Q: What is the target?

A: It is a 3-hydroxyacyl-ACP dehydratase from Reichenbachiella, or possibly one domain of it.

Q: The binder is a 63-residue minibinder, and these are the sequences.

Target: MNNFHDLITFGDLRREEDEYVVPLTIDATHDVFDGHFPQHPVLPGVVTMEVLRRALELATQQKLRLSTAANIKFLGMIDPRATPEMVMRFSVTDSDDGLKVKASLRAAGDDSIVFKQQATFHVY

Starting binder: SNESLAELFFKAIKAAKKIVREGDESKKEEVRELVELFKKEAKKLGVELPPIDYAPFDEVLKR

Here is the predicted structure of the unmutated complex.
């Protein structure tokens, strides 16, 4: 097992109205899936949260840590062999308490939402 | 300063794999400590992760 870098590859970040949009690809052969689970790979929920944090760092060019999470919804299991290509959509609002974020992770093929999160991040 | 939840998860998975693949039971306490820290940090952040994230750890720790 190496790190998140080898598991998720981001494509080009873009803007669509008031959202950032970043495509990503999951490496279905990554070592994490040997333990999660043999023959039935499922992307861990904690990885989807880290995808958002890293996507935010791409968009803002700042080092960010989660301060609090709200309204996290894991809406479906992600089989990286079936849906290796996904899209993260997110909006960011500056506030006195930090960066307030609303995000969804979607399958690229049919735009189905598998993860949603509202959260506050801080610069560190 | 502190490791992210994802970093803790990957450390715990690595330790759990040594138990399963190599029979290295000396890693059991490491898995327990990492999972305990992971749960503490998740609670502090208001994060409730799905049960499937914990399943590999539950499996090696009940043995």
């Amino acid at each position: 097992m190496n790190n998140f870098h080898d598991l998720i590859t981001f494509g080009d970040l873009r803007r669509e109205e008031d959202e950032y949009v970043v495509p990503l690809t999951i490496d279905a052969t990554h070592d994490v899936f040997d333990g999660h689970f043999p023959q039935h790979p499922v992307l861990p929920g904690v990885v989807t949260m880290e995808v958002l944090r890293r996507a935010l760092e791409l968009a803002t060019q700042q080092k960010l840590r989660l301060s609090t999470a709200a309204n996290i919804k894991f809406l479906g299991m992600i089989d990286p062999r079936a849906t290796p290509e996904m899209v993260m959509r997110f909006s960011v609002t500056d506030s006195d308490d930090g960066l307030k974020v609303k995000a969804s992770l979607r399958a690229a093929g049919d735009d189905s939402i598998v993860f949603k999160q509202q959260a506050t991040f801080h610069v560190y | 300063s502190n490791e992210s939840l994802a970093e803790l998860f990957f450390k715990a998975i690595k330790a759990a794999k040594k138990i399963v693949r190599e029979g290295d039971e000396s890693k059991k306490e490491e898995v327990r400590e990492l999972v305990e820290l992971f749960k503490k940090e998740a609670k502090k952040l208001g994060v409730e992760l799905p049960p499937i994230d914990y399943a590999p750890f539950d499996e090696v720790l009940k043995r």

Where does it sit?

A: It covers the target's helical stretch from Gly45 to Glu50, a loop bearing His36 and Phe37, and strand residues including Leu66, Ala69 and Phe74. Every structure and every judgment about binding here is computed, not measured.

Q: Does threonine in place of the binder's Ser4 improve recognition of the target?

A: Yes, predicted recognition improves. In a loop before the first helix, serine only grazes the target's Glu50 and Arg65, whereas threonine rests against Arg53 and Arg65. Its extra methyl group may suit those long side chains. This candidate becomes the running best.

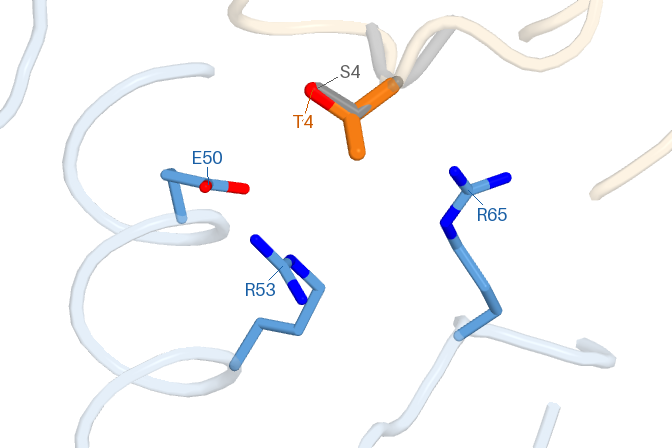
Threonine in place of Ser4 near the target's Glu50, Arg53 and Arg65, with the old side chain gray, the new one orange and target residues blue. Throughout, dashed lines are the polar contacts of just the one model drawn; the text goes by what most predictions agree on, which may be fewer bonds.

Q: Is binding enhanced by arginine in place of Leu5 together with isoleucine in place of Leu49?

A: No, predicted binding is greatly diminished. Position 5, in the first helix, touches the target lightly either way. In the binder's later loop, Leu49 lies against the target's Val46 and Phe74, but isoleucine only brushes Met49. The backbone hydrogen bond from binder Leu45 to target Ala69 also disappears. Isoleucine's branching may fit poorly, though either mutation could be responsible.

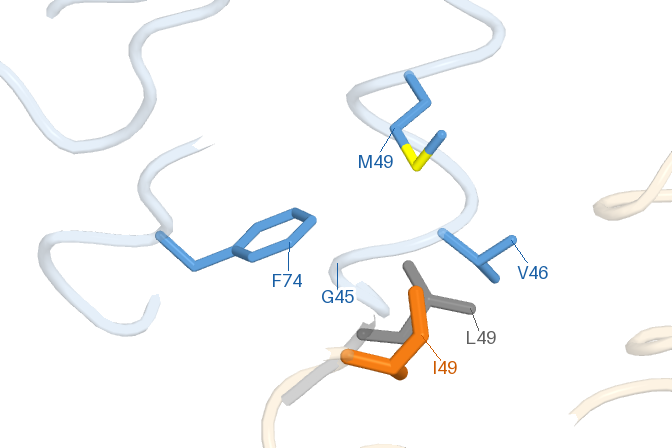
Isoleucine in place of Leu49, with the target's Gly45, Val46, Met49 and Phe74.

Q: With isoleucine in place of Ala6, does the binder hold on any differently?

A: Yes, it is predicted to hold on better. From the first helix, alanine reaches only the target's Glu50, while isoleucine also meets Val46 and Val47. Covering these nonpolar residues apparently outweighs the loss of binder Thr4's arginine contacts and Phe10's contact with target Val47. Ile6 joins Thr4 in the running best.

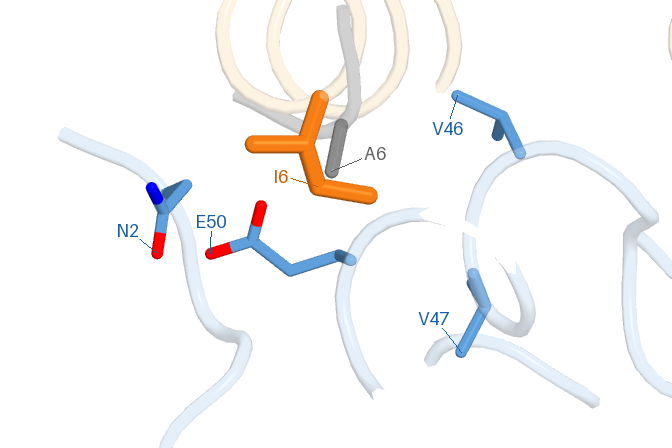
Isoleucine in place of Ala6, with the target's Val46, Val47 and Glu50.

Q: How would methionine in place of Leu5, plus aspartate in place of Phe9, change engagement?

A: Predicted engagement weakens sharply. Methionine sits closer against the target's Val46, but aspartate gives up the contact that Phe9, also in the first helix, makes with target Pro44. A charge beside Val46 is probably costly, although the two mutations are not separated here.

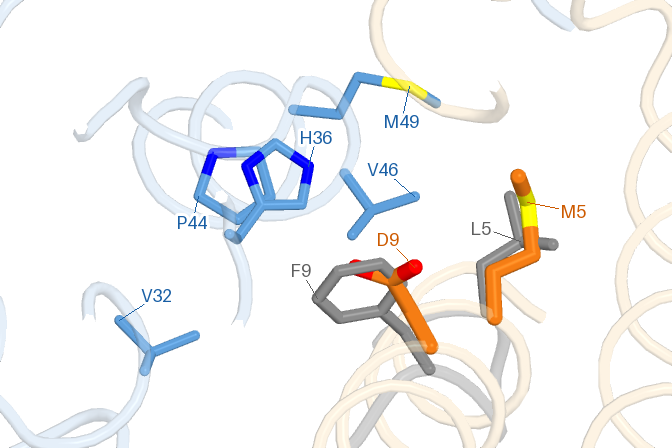
Aspartate in place of Phe9 and methionine in place of Leu5, with the target's Pro44, Val46 and Met49.

Q: Does tyrosine in place of Asp53 give better affinity than the running best has?

A: No, predicted affinity is far poorer. Asp53, in the third helix, hydrogen-bonds to the backbone of the target's Gly45 and Val46, as a carboxylate can near the start of a helix. Tyrosine adds contacts with target His36 and Phe74 but forfeits those bonds, and binder Ile52 loses its backbone bond to His36. Bulk seems a poor substitute.

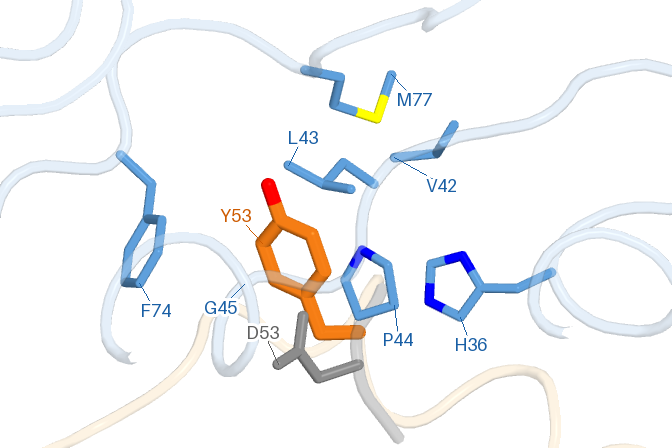
Tyrosine in place of Asp53, with the target's His36, Pro44, Gly45 and Phe74.

Q: Does glutamine in place of Pro50 improve recognition?

A: No, predicted recognition is much worse. This loop proline nestles against the target's Gly45 and Phe74, and glutamine keeps only Phe74. Binder Leu49 also leaves target Val46, and Asp53 sits less snugly, suggesting that proline's rigidity positions its neighbours.

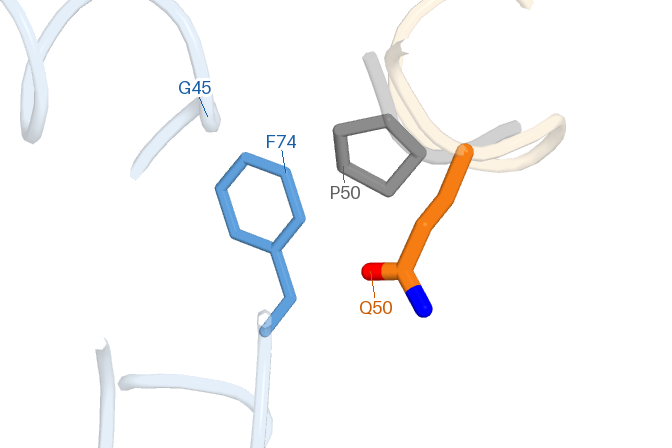
Glutamine in place of Pro50, with the target's Gly45 and Phe74.

Q: Is binding enhanced by histidine in place of Phe9?

A: No, it is diminished in the prediction. Histidine keeps the contacts with the target's Pro44 and Val46 and adds His36, so lost contacts do not explain it. A more polar ring may simply suit this nonpolar patch less well.

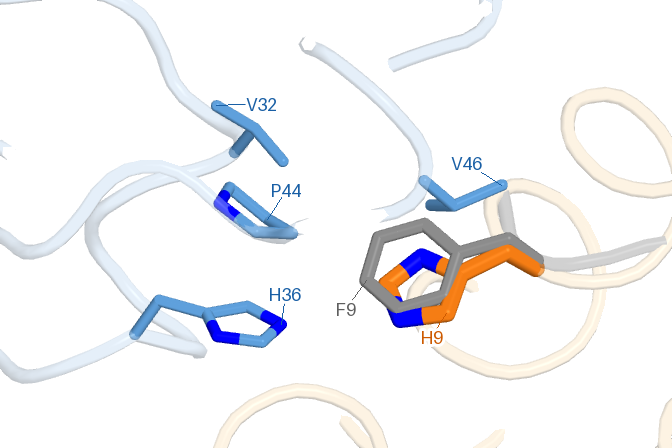
Histidine in place of Phe9, with the target's His36, Pro44 and Val46.

Q: If we swap in tyrosine in place of the binder's Asn2 and glutamine in place of Leu5, does its hold change?

A: Yes, it is predicted to lose much of its hold. Near the chain's start, Asn2 lightly touches the target's Arg65, while tyrosine finds no lasting partner. Glutamine brings a polar group against target Val46. These small contact changes do not account for so large a drop, or say which mutation causes it.

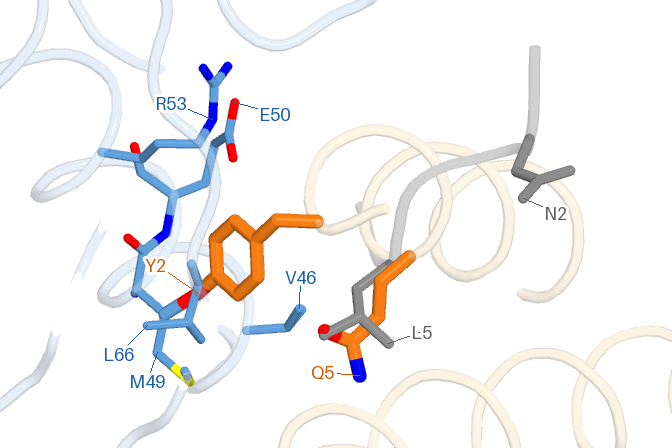
Tyrosine in place of Asn2 and glutamine in place of Leu5 near the target's Val46, Met49 and Leu66, with the old binder laid onto the new pose.

Q: How would serine in place of Ile6 change engagement?

A: It weakens the modelled engagement. Serine gains a hydrogen bond to the target's Glu50 but lets go of Val46 and Val47. As with alanine, leaving those valines uncovered appears costly.

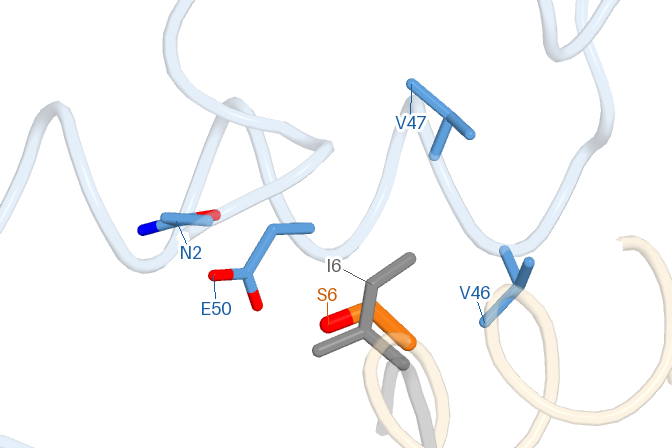
Serine in place of Ile6, with the target's Val46, Val47 and Glu50.

Q: Does alanine in place of Leu5 give better affinity than the running best?

A: No, expected affinity is poorer. Leucine skims the target's Val46 and Met49, and alanine skims only Val46. Such light contact explains little, but this lone mutation suggests that leucine contributes, perhaps by shielding the interface's edge.

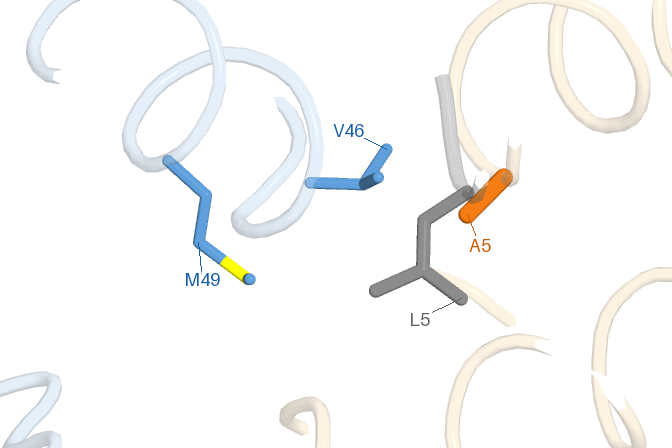
Alanine in place of Leu5, with the target's Val46 and Met49.

Q: Does tryptophan in place of Pro56 improve recognition?

A: No, predicted recognition is about the same. In the third helix, proline lies against the target's His36 and Phe37, and tryptophan against Gly35 and His36. The larger ring seems merely to trade contacts, and Pro56 stays.

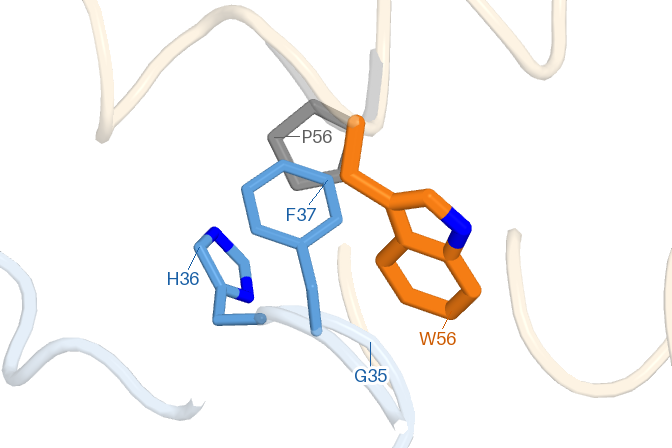
Tryptophan in place of Pro56, with the target's Gly35, His36 and Phe37.

Q: Is binding enhanced by aspartate in place of Ile6 along with glutamine in place of Asp53?

A: No, computed binding falls steeply. Asp6 loses the target's Val47 and puts a negative charge near Glu50. Gln53 hydrogen-bonds to target His36 and the Gly45 backbone but misses the Val46 backbone, while binder Ile52 loses its bond to His36. Both mutations plausibly hurt, in unknown shares.

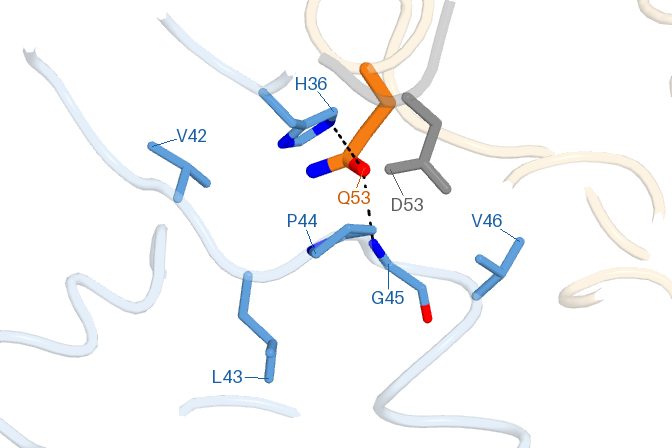
Glutamine in place of Asp53, with the target's His36, Pro44, Gly45 and Val46.

Q: With isoleucine in place of Arg21 and glutamate in place of Pro50, does the binder hold on differently?

A: Yes, its predicted hold is far weaker. Isoleucine removes the first helix's salt bridge from Arg21 to the target's Asp34, though binder Lys17 takes up that partner. Glutamate, like glutamine at position 50, keeps target Phe74 but loses Gly45, and binder Leu49 again leaves Val46. That resemblance points to the proline, without clearing the other mutation.

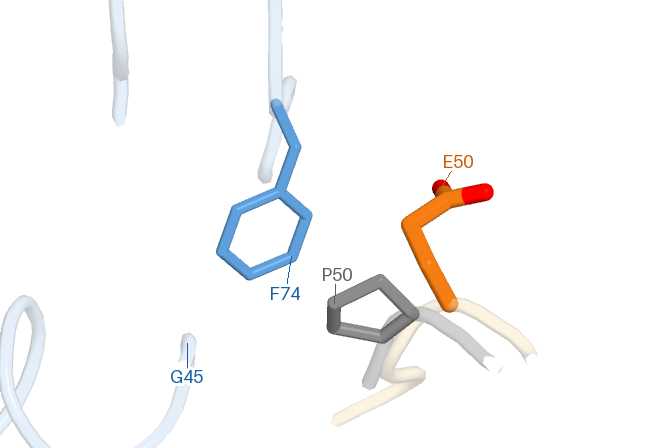
Glutamate in place of Pro50, with the target's Gly45 and Phe74.

Q: How would leucine in place of the binder's Asn2 change engagement?

A: It greatly weakens predicted engagement. Leucine replaces a faint touch on the target's Arg65 with contacts to Met49, Arg53 and Leu66. However, binder Ile6 loses target Val47, and the backbone bond between binder Leu45 and target Ala69 breaks. The new contacts may pull the binder out of position.

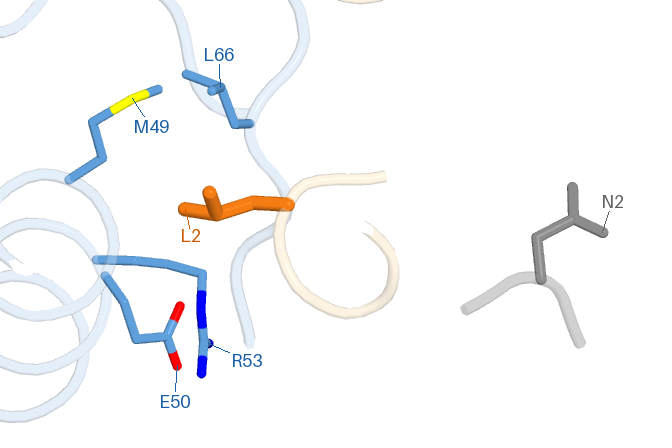
Leucine in place of Asn2 near the target's Met49, Arg53 and Leu66, with the old binder laid onto the new pose.

Q: Does lysine in place of Leu45 give better affinity than the running best?

A: No, predicted affinity is poorer. From the second helix, both residues touch the target's Leu66 and keep the backbone bond to Ala69, and lysine even adds a hydrogen bond to Leu66's backbone. The contacts leave the decline unexplained, though partly burying a charge could be costly.

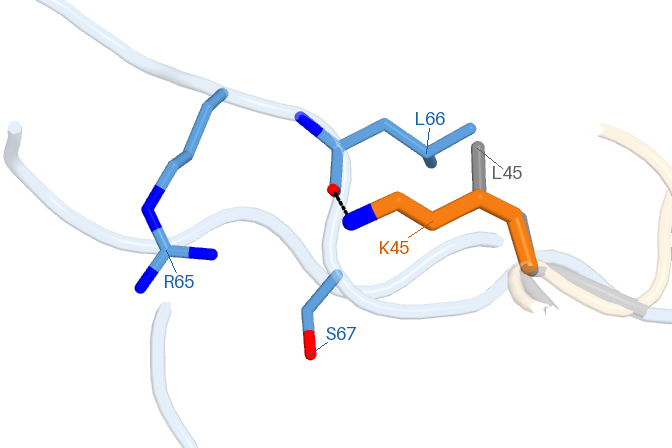
Lysine in place of Leu45, with the target's Arg65, Leu66 and Ser67.

Q: Does tryptophan in place of Phe10, with serine in place of Ile52, improve recognition?

A: Yes, recognition is predicted to improve. In the first helix, tryptophan keeps the target's Asn2 and Val32, gives up Asn3, and reaches Leu7 and His30. In the third, serine sheds close contact with target His36 and Val42 but keeps Phe37 and the backbone bond to His36. Binder Lys17 also gains a salt bridge to target Asp31. The broader ring may fill its space better, but neither mutation is tested alone. Both enter the running best.

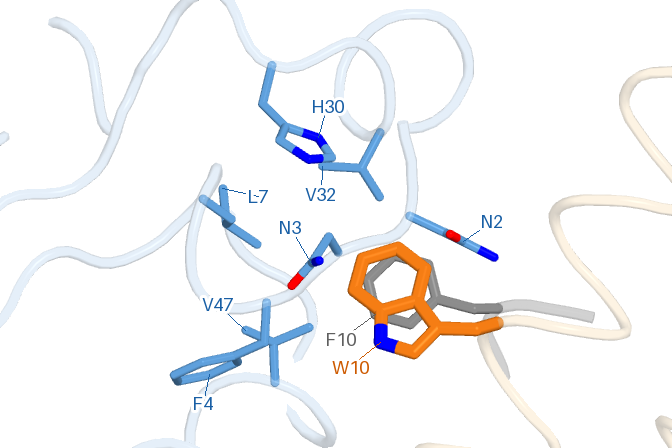
Tryptophan in place of Phe10, with the target's Asn2, Leu7, His30 and Val32.

Q: Is binding enhanced by lysine in place of Glu3 and methionine in place of Phe38?

A: No, predicted binding is essentially unaltered. Position 3, in the opening loop, stays clear of the target with either charge. In the second helix, methionine loses Phe38's contact with target Val46, while binder Leu5 moves against that valine, perhaps compensating. Neither mutation is kept.

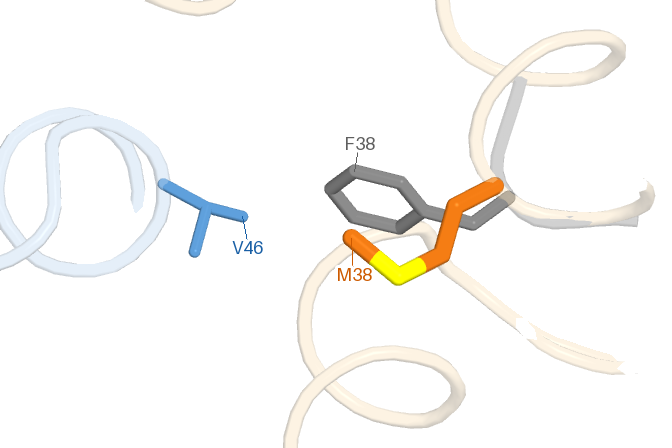
Methionine in place of Phe38, with the target's Val46.

Q: With lysine in place of Arg21, does the binder hold on any differently?

A: Not really; the predicted hold is about the same. Arginine forms salt bridges with the target's Asp31 and Asp34, and lysine with Asp34 alone. Keeping the positive charge may be enough. Arg21 stays.

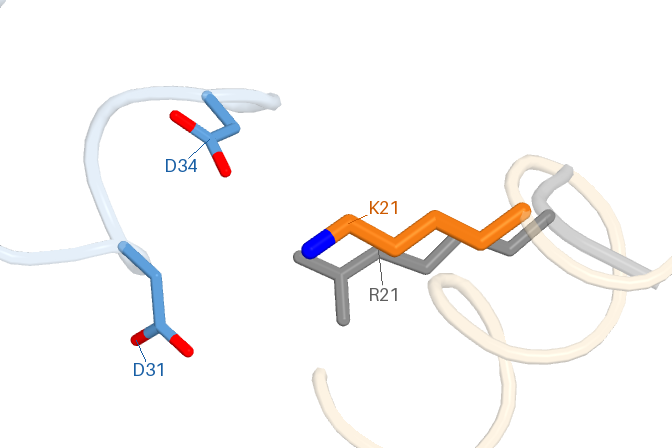
Lysine in place of Arg21, with the target's Asp31 and Asp34.

Q: Which candidate is best overall?

A: The one carrying Thr4, Ile6, Trp10 and Ser52. It is predicted to bind far better than the starting design, and its modelled interface is a confident one.

Its sequence is: SNETLIELFWKAIKAAKKIVREGDESKKEEVRELVELFKKEAKKLGVELPPSDYAPFDEVLKR

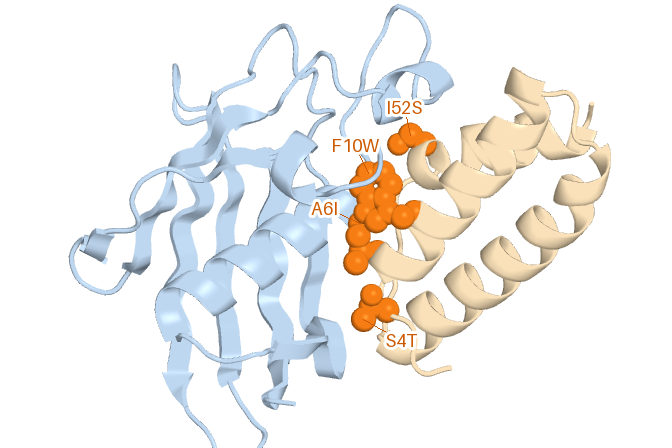
The final complex, with the target pale blue, the binder pale orange and side chains that differ from the start as orange spheres.

Q: What does this target want from a binder?

A: The predictions favor nonpolar cover around the target's Pro44, Val46 and Val47, chiefly from the binder's Ile6 and Phe9, with Leu5 at the edge. They favor Pro50 against target Gly45 and Phe74, Asp53 bonding to the Gly45 and Val46 backbone, and Leu45 beside target Leu66, with its backbone bonded to Ala69. Binder Leu49 also seems worth keeping.

Trp10 and Ser52 are favored as a pair. Thr4 helps when introduced, though its contacts later fade. Arginine or lysine at binder position 21 suits the target's Asp34, and positions 3, 38 and 56 tolerate the changes tried.

The predictions disfavor polar or charged side chains at binder positions 6, 9 and 45, shrinking Leu5, a bulky nonpolar residue at position 2, and replacing Pro50 or Asp53. Extra contacts appear to be a poor trade when they cost the hydrogen bonds to the target's backbone.